# Antibody substitutions against Cas8c

The target is the CRISPR-associated protein Cas8c/Csd1 (subtype I-C/Dvulg) from Lachnospiraceae.

Target sequence: MSLNEESRNRDYLYGRLLAMADRIEYRTFDRDEDGKRVTNAKRYMNAFAQHPYQTWKVLEERIQPYLQKLDIKERNSYNKTLDEIYELFDEKEFTNNDRLEGLYLLGYHSQSYELKYRPKKAEEEKE

Starting Fv, numbered sequentially along its heavy (H:) and light (L:) chains: VH: EVKLQESGGGLVQPGGSLKLSCATSGFKLSSFDMYWVRQTPEKRLEWVAYINHDDTEIYYPDTVKGRFTISRDNAKNTLYLQMSRLKSEDTAMYYCARATLGEIIPYWGQGTTVTVSS VL: DIVLTQSPSSLSASLGDTITITCHASQNIKLSLSWYQQKPGNIPKLLIYKVFNHRTGVPSRFSGSGSGTGFTLTISSLQPEDIATYYCQQYYDKRITFGGGTKLEIK

Modelled complex:
């Protein structure tokens, strides 16, 4: 499942944002919490699909304490990816709150796979 | 690569007018919010104009409202600041700046100097 | 408009020191606070956004903290290249405002 880092499709890009929010929170779980806690990204997944712009405003605010807990290299890597995703949107598509269709699940799973199976990429980022 | 380049600054007498331009490249100008920010000789930074991506929200601080007009020509990838009834306190380096969708403002031009003196 | 009160206005410190700069907002701005560095002769450069998040390439010796109305920028292990004026900036609304600046000198 290959991440398309060049896609400018709104639904694909929102899927990538959802995966980023899920990963950032999950990375702060203790080992004994794994499988027992549900991230905000998963809790809000249905609302996110129906109202992506409004739900992203909530999720983006809620991930900040978790970003703050991460070591600086990991945090910098996630922030770099978030910035890259933002540069692929235009503001008209970003503020379009119409429900997501088709490609958002592909964006979500592709980004999640990249984060899980390419952690070296994150560690190669500078301070 | 995002690039911003201001031009049109110069020396002008009080009461005069001047139009600044900001040439943009490396992004679609119609997709982003834009600012004009000035830096006074005392090194204070002040925004002086804001325009959102589709020109439906335009704001000015009271210090320049009614005298300054922000606009853009998306076909020419150019942002403008029309300044009228200039005062000595308008003397500054004028920057154009582009926001991101995260609402931060990392992209600034090199600036153009406006000097208002008799 | 939201007023940012930055202190101190100037600061002199030695190489290797740790310094802090404070920024107080006239209302709750949550985490919508950035820090800029402007070296002599240069344009402002975004260092930190959303209080503590580094822009790409910013050294880890720069750190930010705070929320709501009170914010700090901390610079540890001061280097000669840190000679600059530092500004806080809020983006809680589109009518952005800046702090008055803190001029840092190394000595």
């Amino acid at each position: 499942m290959s991440l398309n880092e060049e896609s400018r499709n709104r639904d694909y890009l929102y899927g990538r944002l959802l995966a980023m929010a899920d990963r950032i929170e999950y990375r702060t779980f203790d080992r004994d919490e794994d499988g027992k806690r549900v991230t905000n990204a998963k809790r809000y997944m249905n609302a996110f699909a129906q109202h992506p712009y409004q739900t992203w405003k909530v999720l983006e605010e809620r991930i900040q304490p978790y970003l703050q807990k991460l070591d600086i290299k990991e945090r910098n890597s996630y922030n770099k990816t978030l910035d890259e995703i933002y540069e692929l949107f235009d503001e008209k598509e970003f503020t379009n709150n119409d429900r997501l269709e088709g490609l958002y699940l592909l964006g979500y799973h592709s980004q999640s796979y990249e984060l899980k199976y390419r952690p070296k990429k994150a560690e190669e980022e500078k301070e | 690569e995002v690039k911003l380049q201001e031009s049109g600054g110069g020396l002008v007498q009080p009461g005069g007018s001047l139009k600044l331009s900001c040439a943009t490249s490396g992004f679609k100008l119609s997709s982003f919010d834009m600012y004009w920010v000035r830096q006074t000789p005392e090194k204070r930074l002040e925004w002086v104009a804001y325009i959102n991506h589709d020109d439906t929200e335009i704001y000015y601080p009271d210090t320049v409202k009614g005298r300054f007009t922000i606009s853009r020509d998306n076909a020419k990838n150019t942002l403008y600041l029309q300044m009228s009834r200039l005062k000595s306190e308008d003397t500054a380096m004028y920057y154009c700046a582009r926001a991101t969708l995260g609402e931060i403002i990392p992209y600034w031009g090199q600036g153009t100097t406006v000097t208002v003196s008799s | 408009d939201i007023v940012l009160t930055q202190s101190p206005s100037s600061l002199s410190a030695s190489l290797g020191d740790t310094i802090t700069i404070t920024c107080h907002a006239s209302q709750n701005i949550k985490l919508s606070l950035s820090w800029y560095q402007q070296k002599p002769g240069n344009i402002p450069k975004l260092l930190i956004y959303k209080v503590f998040n580094h822009r790409t390439g910013v050294p880890s010796r720069f750190s930010g903290s705070g929320s709501g109305t009170g914010f700090t920028l901390t610079i540890s292990s001061l280097q000669p290249e840190d000679i600059a004026t530092y500004y806080c900036q809020q983006y809680y609304d589109k009518r952005i405002t800046f702090g008055g600046g803190t001029k840092l000198e190394i000595k």

All structures and binding outcomes here are computed predictions, and none has been measured.

## H:N52S

H:N52S, in CDR-H2, leaves predicted binding about the same. Neither side chain keeps steady contact with the target, whose residues are written without a prefix. The starting Fv remains the working design.

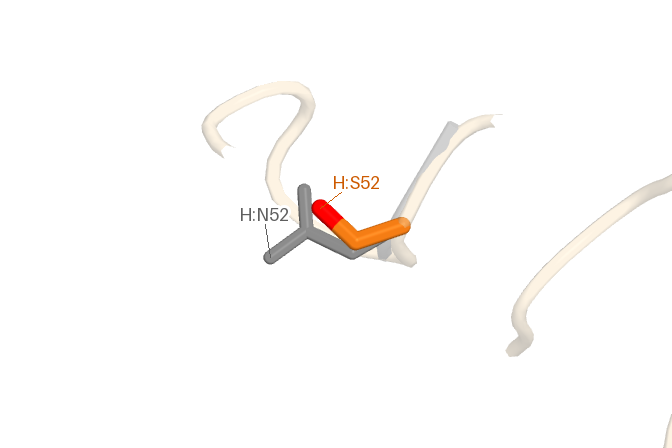
H:N52S has no target residue near enough to draw; close-ups show old side chains in gray, new in orange and target residues in blue. Throughout, dashed lines are the polar contacts of just the one model drawn; only those that persist from model to model count as bonds in the text.

## H:R98N

H:R98N, in CDR-H3, brings a large predicted loss. Arginine forms a salt bridge with E87, and the variant cannot be placed reliably on the target. The shorter, neutral asparagine probably removes an anchor, so arginine stays.

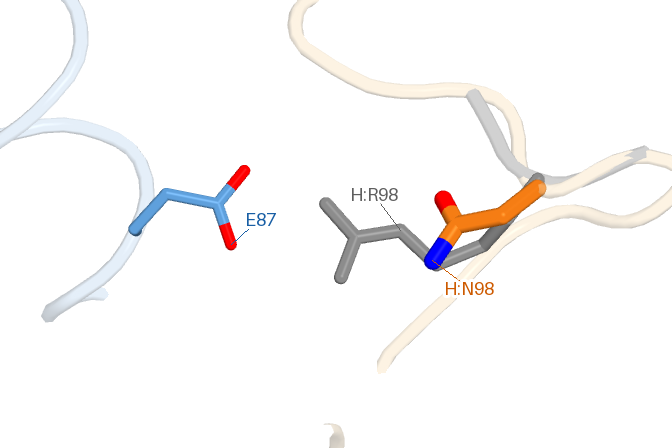
H:R98N beside E87, with the variant overlaid on the earlier pose.

## L:R55M

L:R55M, in CDR-L2, is expected to leave affinity essentially unchanged and is not adopted. Methionine gives up a salt bridge with D83 and makes no steady contact in its place. Salt bridges evidently differ in value.

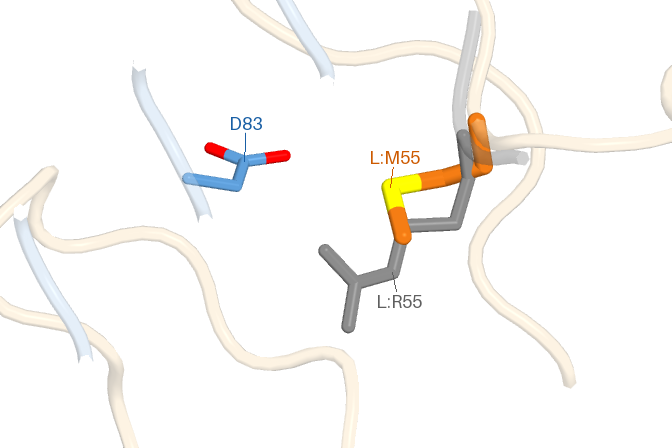
L:R55M and target D83.

## L:Y49L

With the framework substitution L:Y49L, the Fv is far less likely to bind, by the model. Tyrosine only grazes N79 and D83, which hardly explains why the variant has no dependable binding mode. The ring may support neighboring CDR-L2, and it is retained.

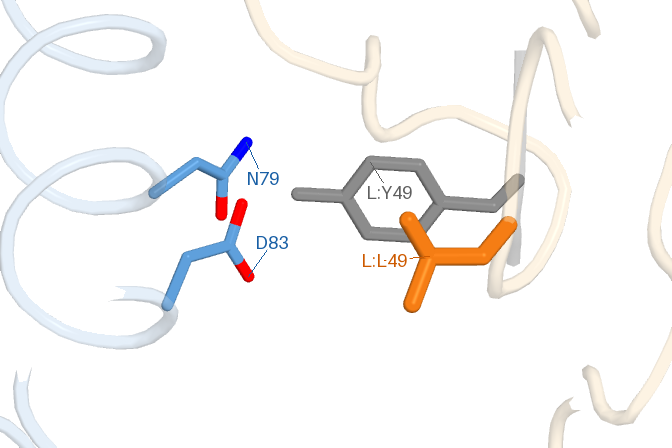
L:Y49L near N79 and D83.

## H:G102A, L:K50L and L:F52E

Together, H:G102A, L:K50L and L:F52E are expected to reduce affinity sharply, and all are discarded. In CDR-H3, H:G102 only brushes Y86. In CDR-L2, L:K50 pairs with E60 and lies against Q64, while L:F52 covers Q64, L67 and Q68.

The variant's placement is uncertain. Removing a positive charge and turning a packing ring into an acid could both hurt on this acidic surface, but their effects cannot be separated.

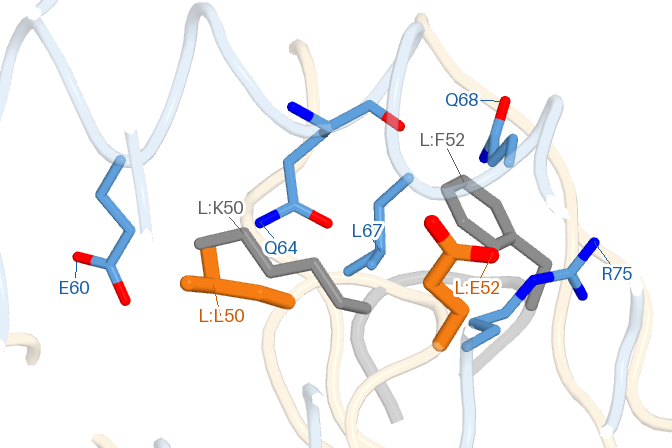
L:F52E and L:K50L with E60, Q64, L67, Q68 and R75.

## L:H54L

A large predicted loss follows L:H54L in CDR-L2. Histidine rests against I72, whereas leucine only skims N76 and N79. The flat ring seems to fit here in a way that hydrophobicity alone cannot replace, and histidine stays.

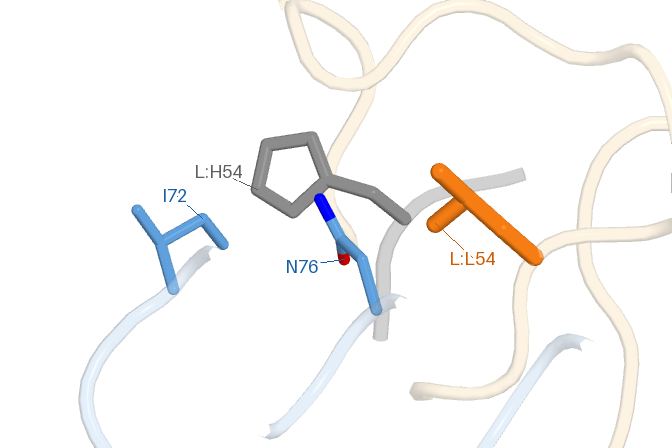
L:H54L with I72 and N76.

## H:T100R

H:T100R, in CDR-H3, is expected to enhance affinity. Threonine scarcely reaches E87, but arginine forms a salt bridge with D83 and packs against Y86. L:Y49 also gains a hydrogen bond to D83. A long, positive side chain plausibly suits an acid and an aromatic ring one helical turn apart. This variant becomes the working design.

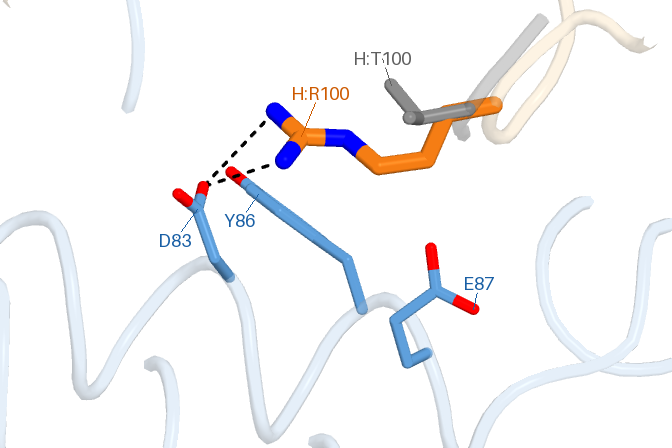
H:T100R with D83, Y86 and E87.

## H:H53F, H:G102L and L:S32D

Combining H:H53F, H:G102L and L:S32D gives a predicted gain, and all three are carried forward. In CDR-H2, phenylalanine packs against E91 and K92 as histidine did. At H:102, glycine's backbone hydrogen bond to E91, present in the preceding design, gives way to leucine packing against E60, Y86 and F94. Position L:32, in CDR-L1, makes no steady contact either way, and L:Y49 loses its bond to D83.

The added nonpolar packing is an attractive explanation, although no substitution is tested alone.

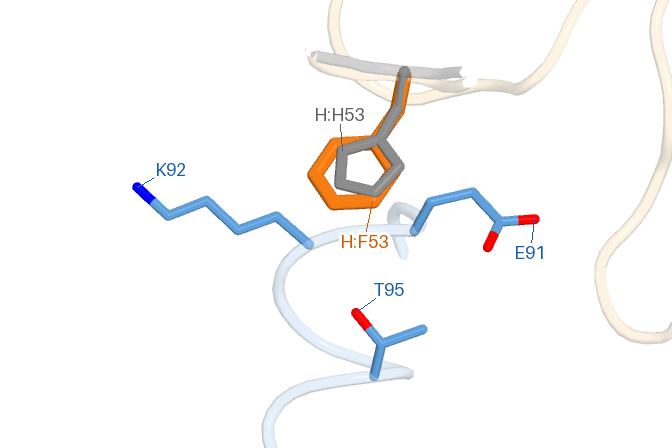
H:H53F with E91, K92 and T95.

## H:F32A, H:L102Q and L:K50R

The variant carrying H:F32A, H:L102Q and L:K50R is much less likely to bind, by the model, and is dropped. Alanine loses the light contacts of H:F32, in CDR-H1, with F89 and E91. Glutamine replaces leucine's packing with glancing contacts to Y53, K57, E91 and F94. L:R50 keeps the E60 salt bridge but leaves Q64.

H:R98 and H:R100 both lose their salt bridges, despite new hydrogen bonds to the target backbone elsewhere. Removing two nonpolar side chains may shift the heavy-chain loops.

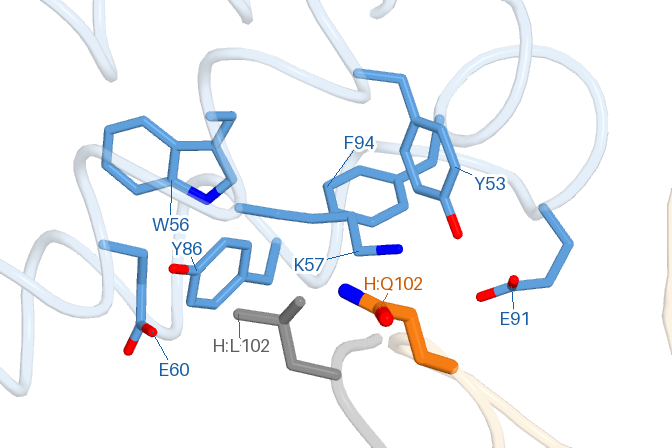
H:L102Q among Y53, W56, K57, E60, Y86, E91 and F94.

## H:D33E, H:R100Y and H:Y107K

H:D33E, H:R100Y and H:Y107K jointly cause a large predicted loss, so the working design stands. Glutamate at H:33, in CDR-H1, still puts negative charge beside E91. Tyrosine at H:100 packs against Y86 and E87 but trades the D83 salt bridge for a hydrogen bond to that residue's backbone. Lysine at H:107, in CDR-H3, loses tyrosine's hydrogen bond and packing with E87. Any of these could contribute.

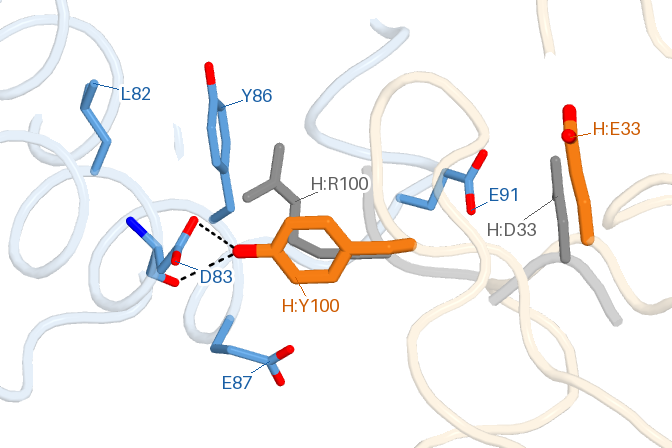
H:R100Y and H:D33E with L82, D83, Y86, E87 and E91.

## H:Y107R, L:F52I and L:H54Q

Affinity is expected to fall steeply with H:Y107R, L:F52I and L:H54Q, and none is kept. Arginine makes only marginal contact with E87 despite its opposite charge. Isoleucine retains L67 and Q68 but loses phenylalanine's contacts with Q64 and R75. Glutamine leaves I72, much as leucine did. Three rings disappear at once, so the loss cannot be assigned to one.

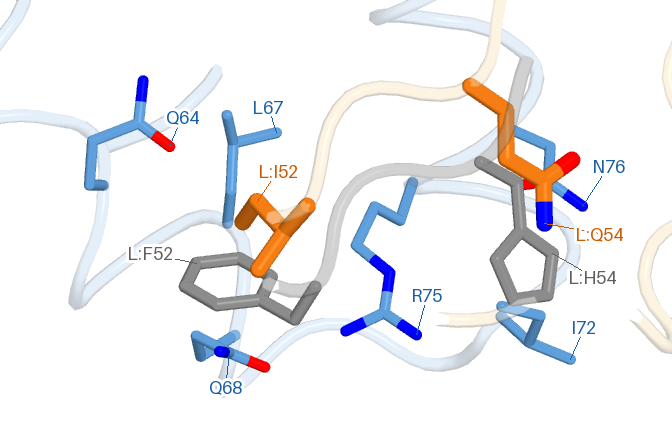
L:F52I and L:H54Q with Q64, L67, Q68, I72, R75 and N76.

## H:D33N

H:D33N makes the Fv more likely to bind, by the model, and enters the working design. Asparagine preserves aspartate's packing against E91 and adds a hydrogen bond to it. Replacing a repelling carboxylate with a similarly sized donor probably explains the gain, even though H:E103 now lies near E91.

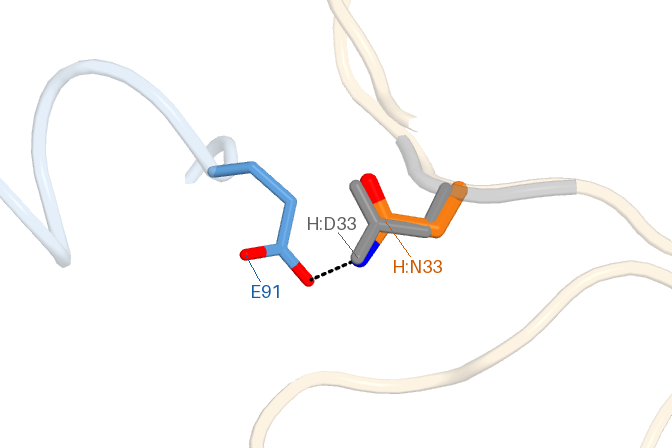
H:D33N beside E91.

## L:L31I

L:L31I, in CDR-L1, makes little predicted difference. Both isomers pack against Q64, suggesting that this contact tolerates either branching pattern. Leucine remains.

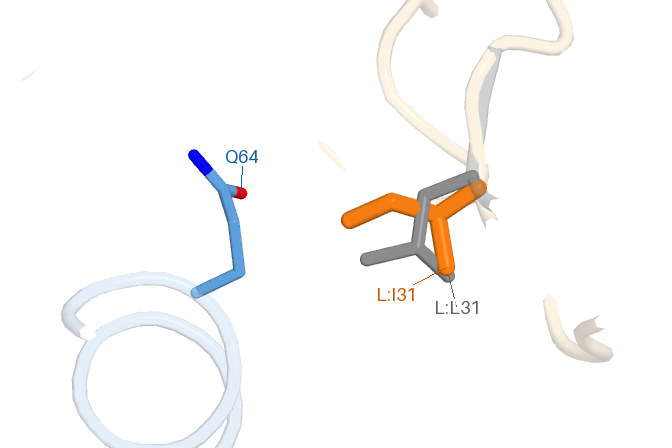
L:L31I against Q64.

## L:Y49A, L:N53G and L:T56S

A large predicted loss accompanies L:Y49A, L:N53G and L:T56S, which are set aside. Alanine loses tyrosine's slight contact with N79. In CDR-L2, glycine removes asparagine's hydrogen bonds to Q64 and N79, while serine, like threonine, only grazes K80. Farther away, H:L102 loses its packing against E60 and F94.

The missing hydrogen bonds are plausible causes, but the earlier L:Y49L result makes the missing ring a suspect too.

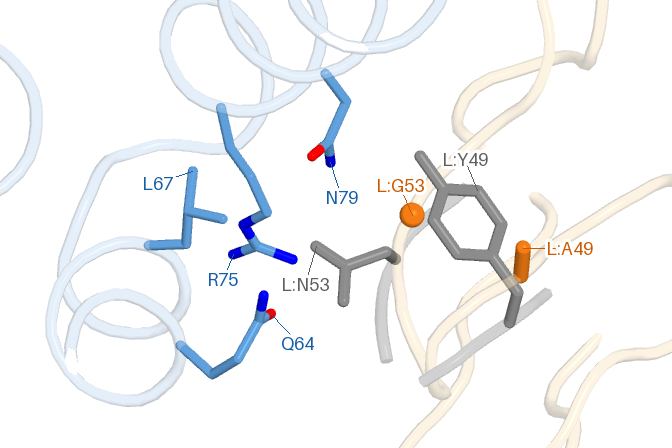
L:N53G and L:Y49A with Q64, L67, R75 and N79.

## H:Y107W

Predicted affinity holds roughly steady with H:Y107W, and tyrosine is retained. Tryptophan loses the hydrogen bond to E87 and only brushes that residue, so the bond appears dispensable when a large ring remains.

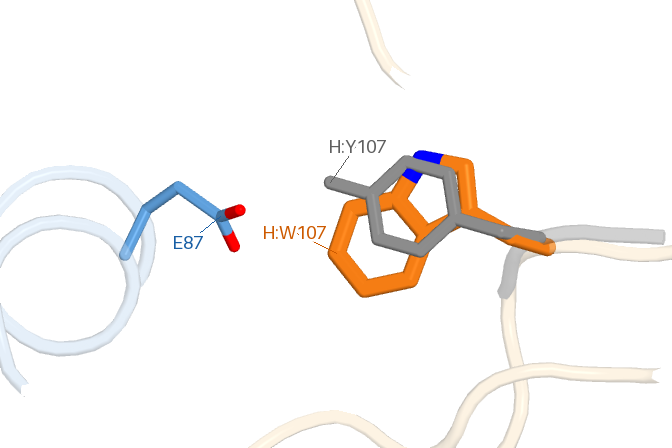
H:Y107W beside E87.

## H:Y107T

H:Y107T is expected to reduce affinity and is not adopted. Threonine keeps a hydroxyl group but makes no steady target contact. Read alongside tryptophan, this suggests that aromatic bulk matters here, perhaps by supporting CDR-H3. The lysine and arginine variants agree, although they carry other substitutions.

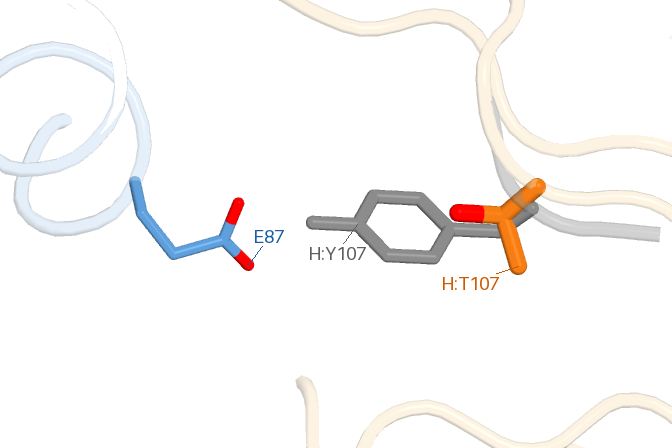
H:Y107T and target E87.

## The resulting design

The best design carries H:D33N, H:H53F, H:T100R, H:G102L and L:S32D. By the model, it is far more likely to bind than the starting Fv, and its interface is predicted with confidence.

Final sequence: VH: EVKLQESGGGLVQPGGSLKLSCATSGFKLSSFNMYWVRQTPEKRLEWVAYINFDDTEIYYPDTVKGRFTISRDNAKNTLYLQMSRLKSEDTAMYYCARARLLEIIPYWGQGTTVTVSS VL: DIVLTQSPSSLSASLGDTITITCHASQNIKLDLSWYQQKPGNIPKLLIYKVFNHRTGVPSRFSGSGSGTGFTLTISSLQPEDIATYYCQQYYDKRITFGGGTKLEIK

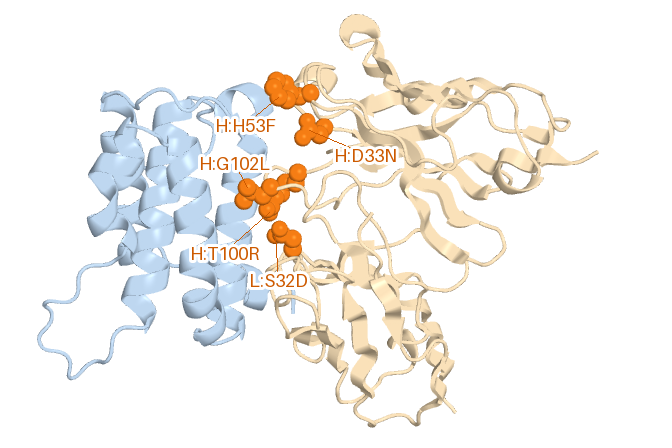
The final complex, with the target in pale blue, the binder in pale orange and substituted side chains as orange spheres.

## What this target wants from a binder

The predictions favor positive charges placed against particular acids: H:R98 at E87 and H:R100 at D83. L:K50 and L:K30 also pair with E60 and E61, though neither is tested alone. Beside E91, a neutral hydrogen-bond donor at H:33 is preferred to an acid.

Nonpolar packing complements these polar contacts. H:L101 and H:L102 cover Y86 and F94, H:F53 meets E91 and K92, and L:F52 spans Q64, L67, Q68 and R75, with L:N53 hydrogen-bonding to Q64 and N79. Support for these choices comes from contacts and combined substitutions. Single substitutions favor histidine at L:54, tyrosine at L:49 and a large aromatic at H:107.

The predictions tolerate the changes tried at H:52, L:31 and L:55. They argue against neutralizing H:R98, keeping an acid at H:33, or replacing the rings at L:49, L:54 and H:107 with nonaromatic side chains, even where a ring's direct contact looks slight.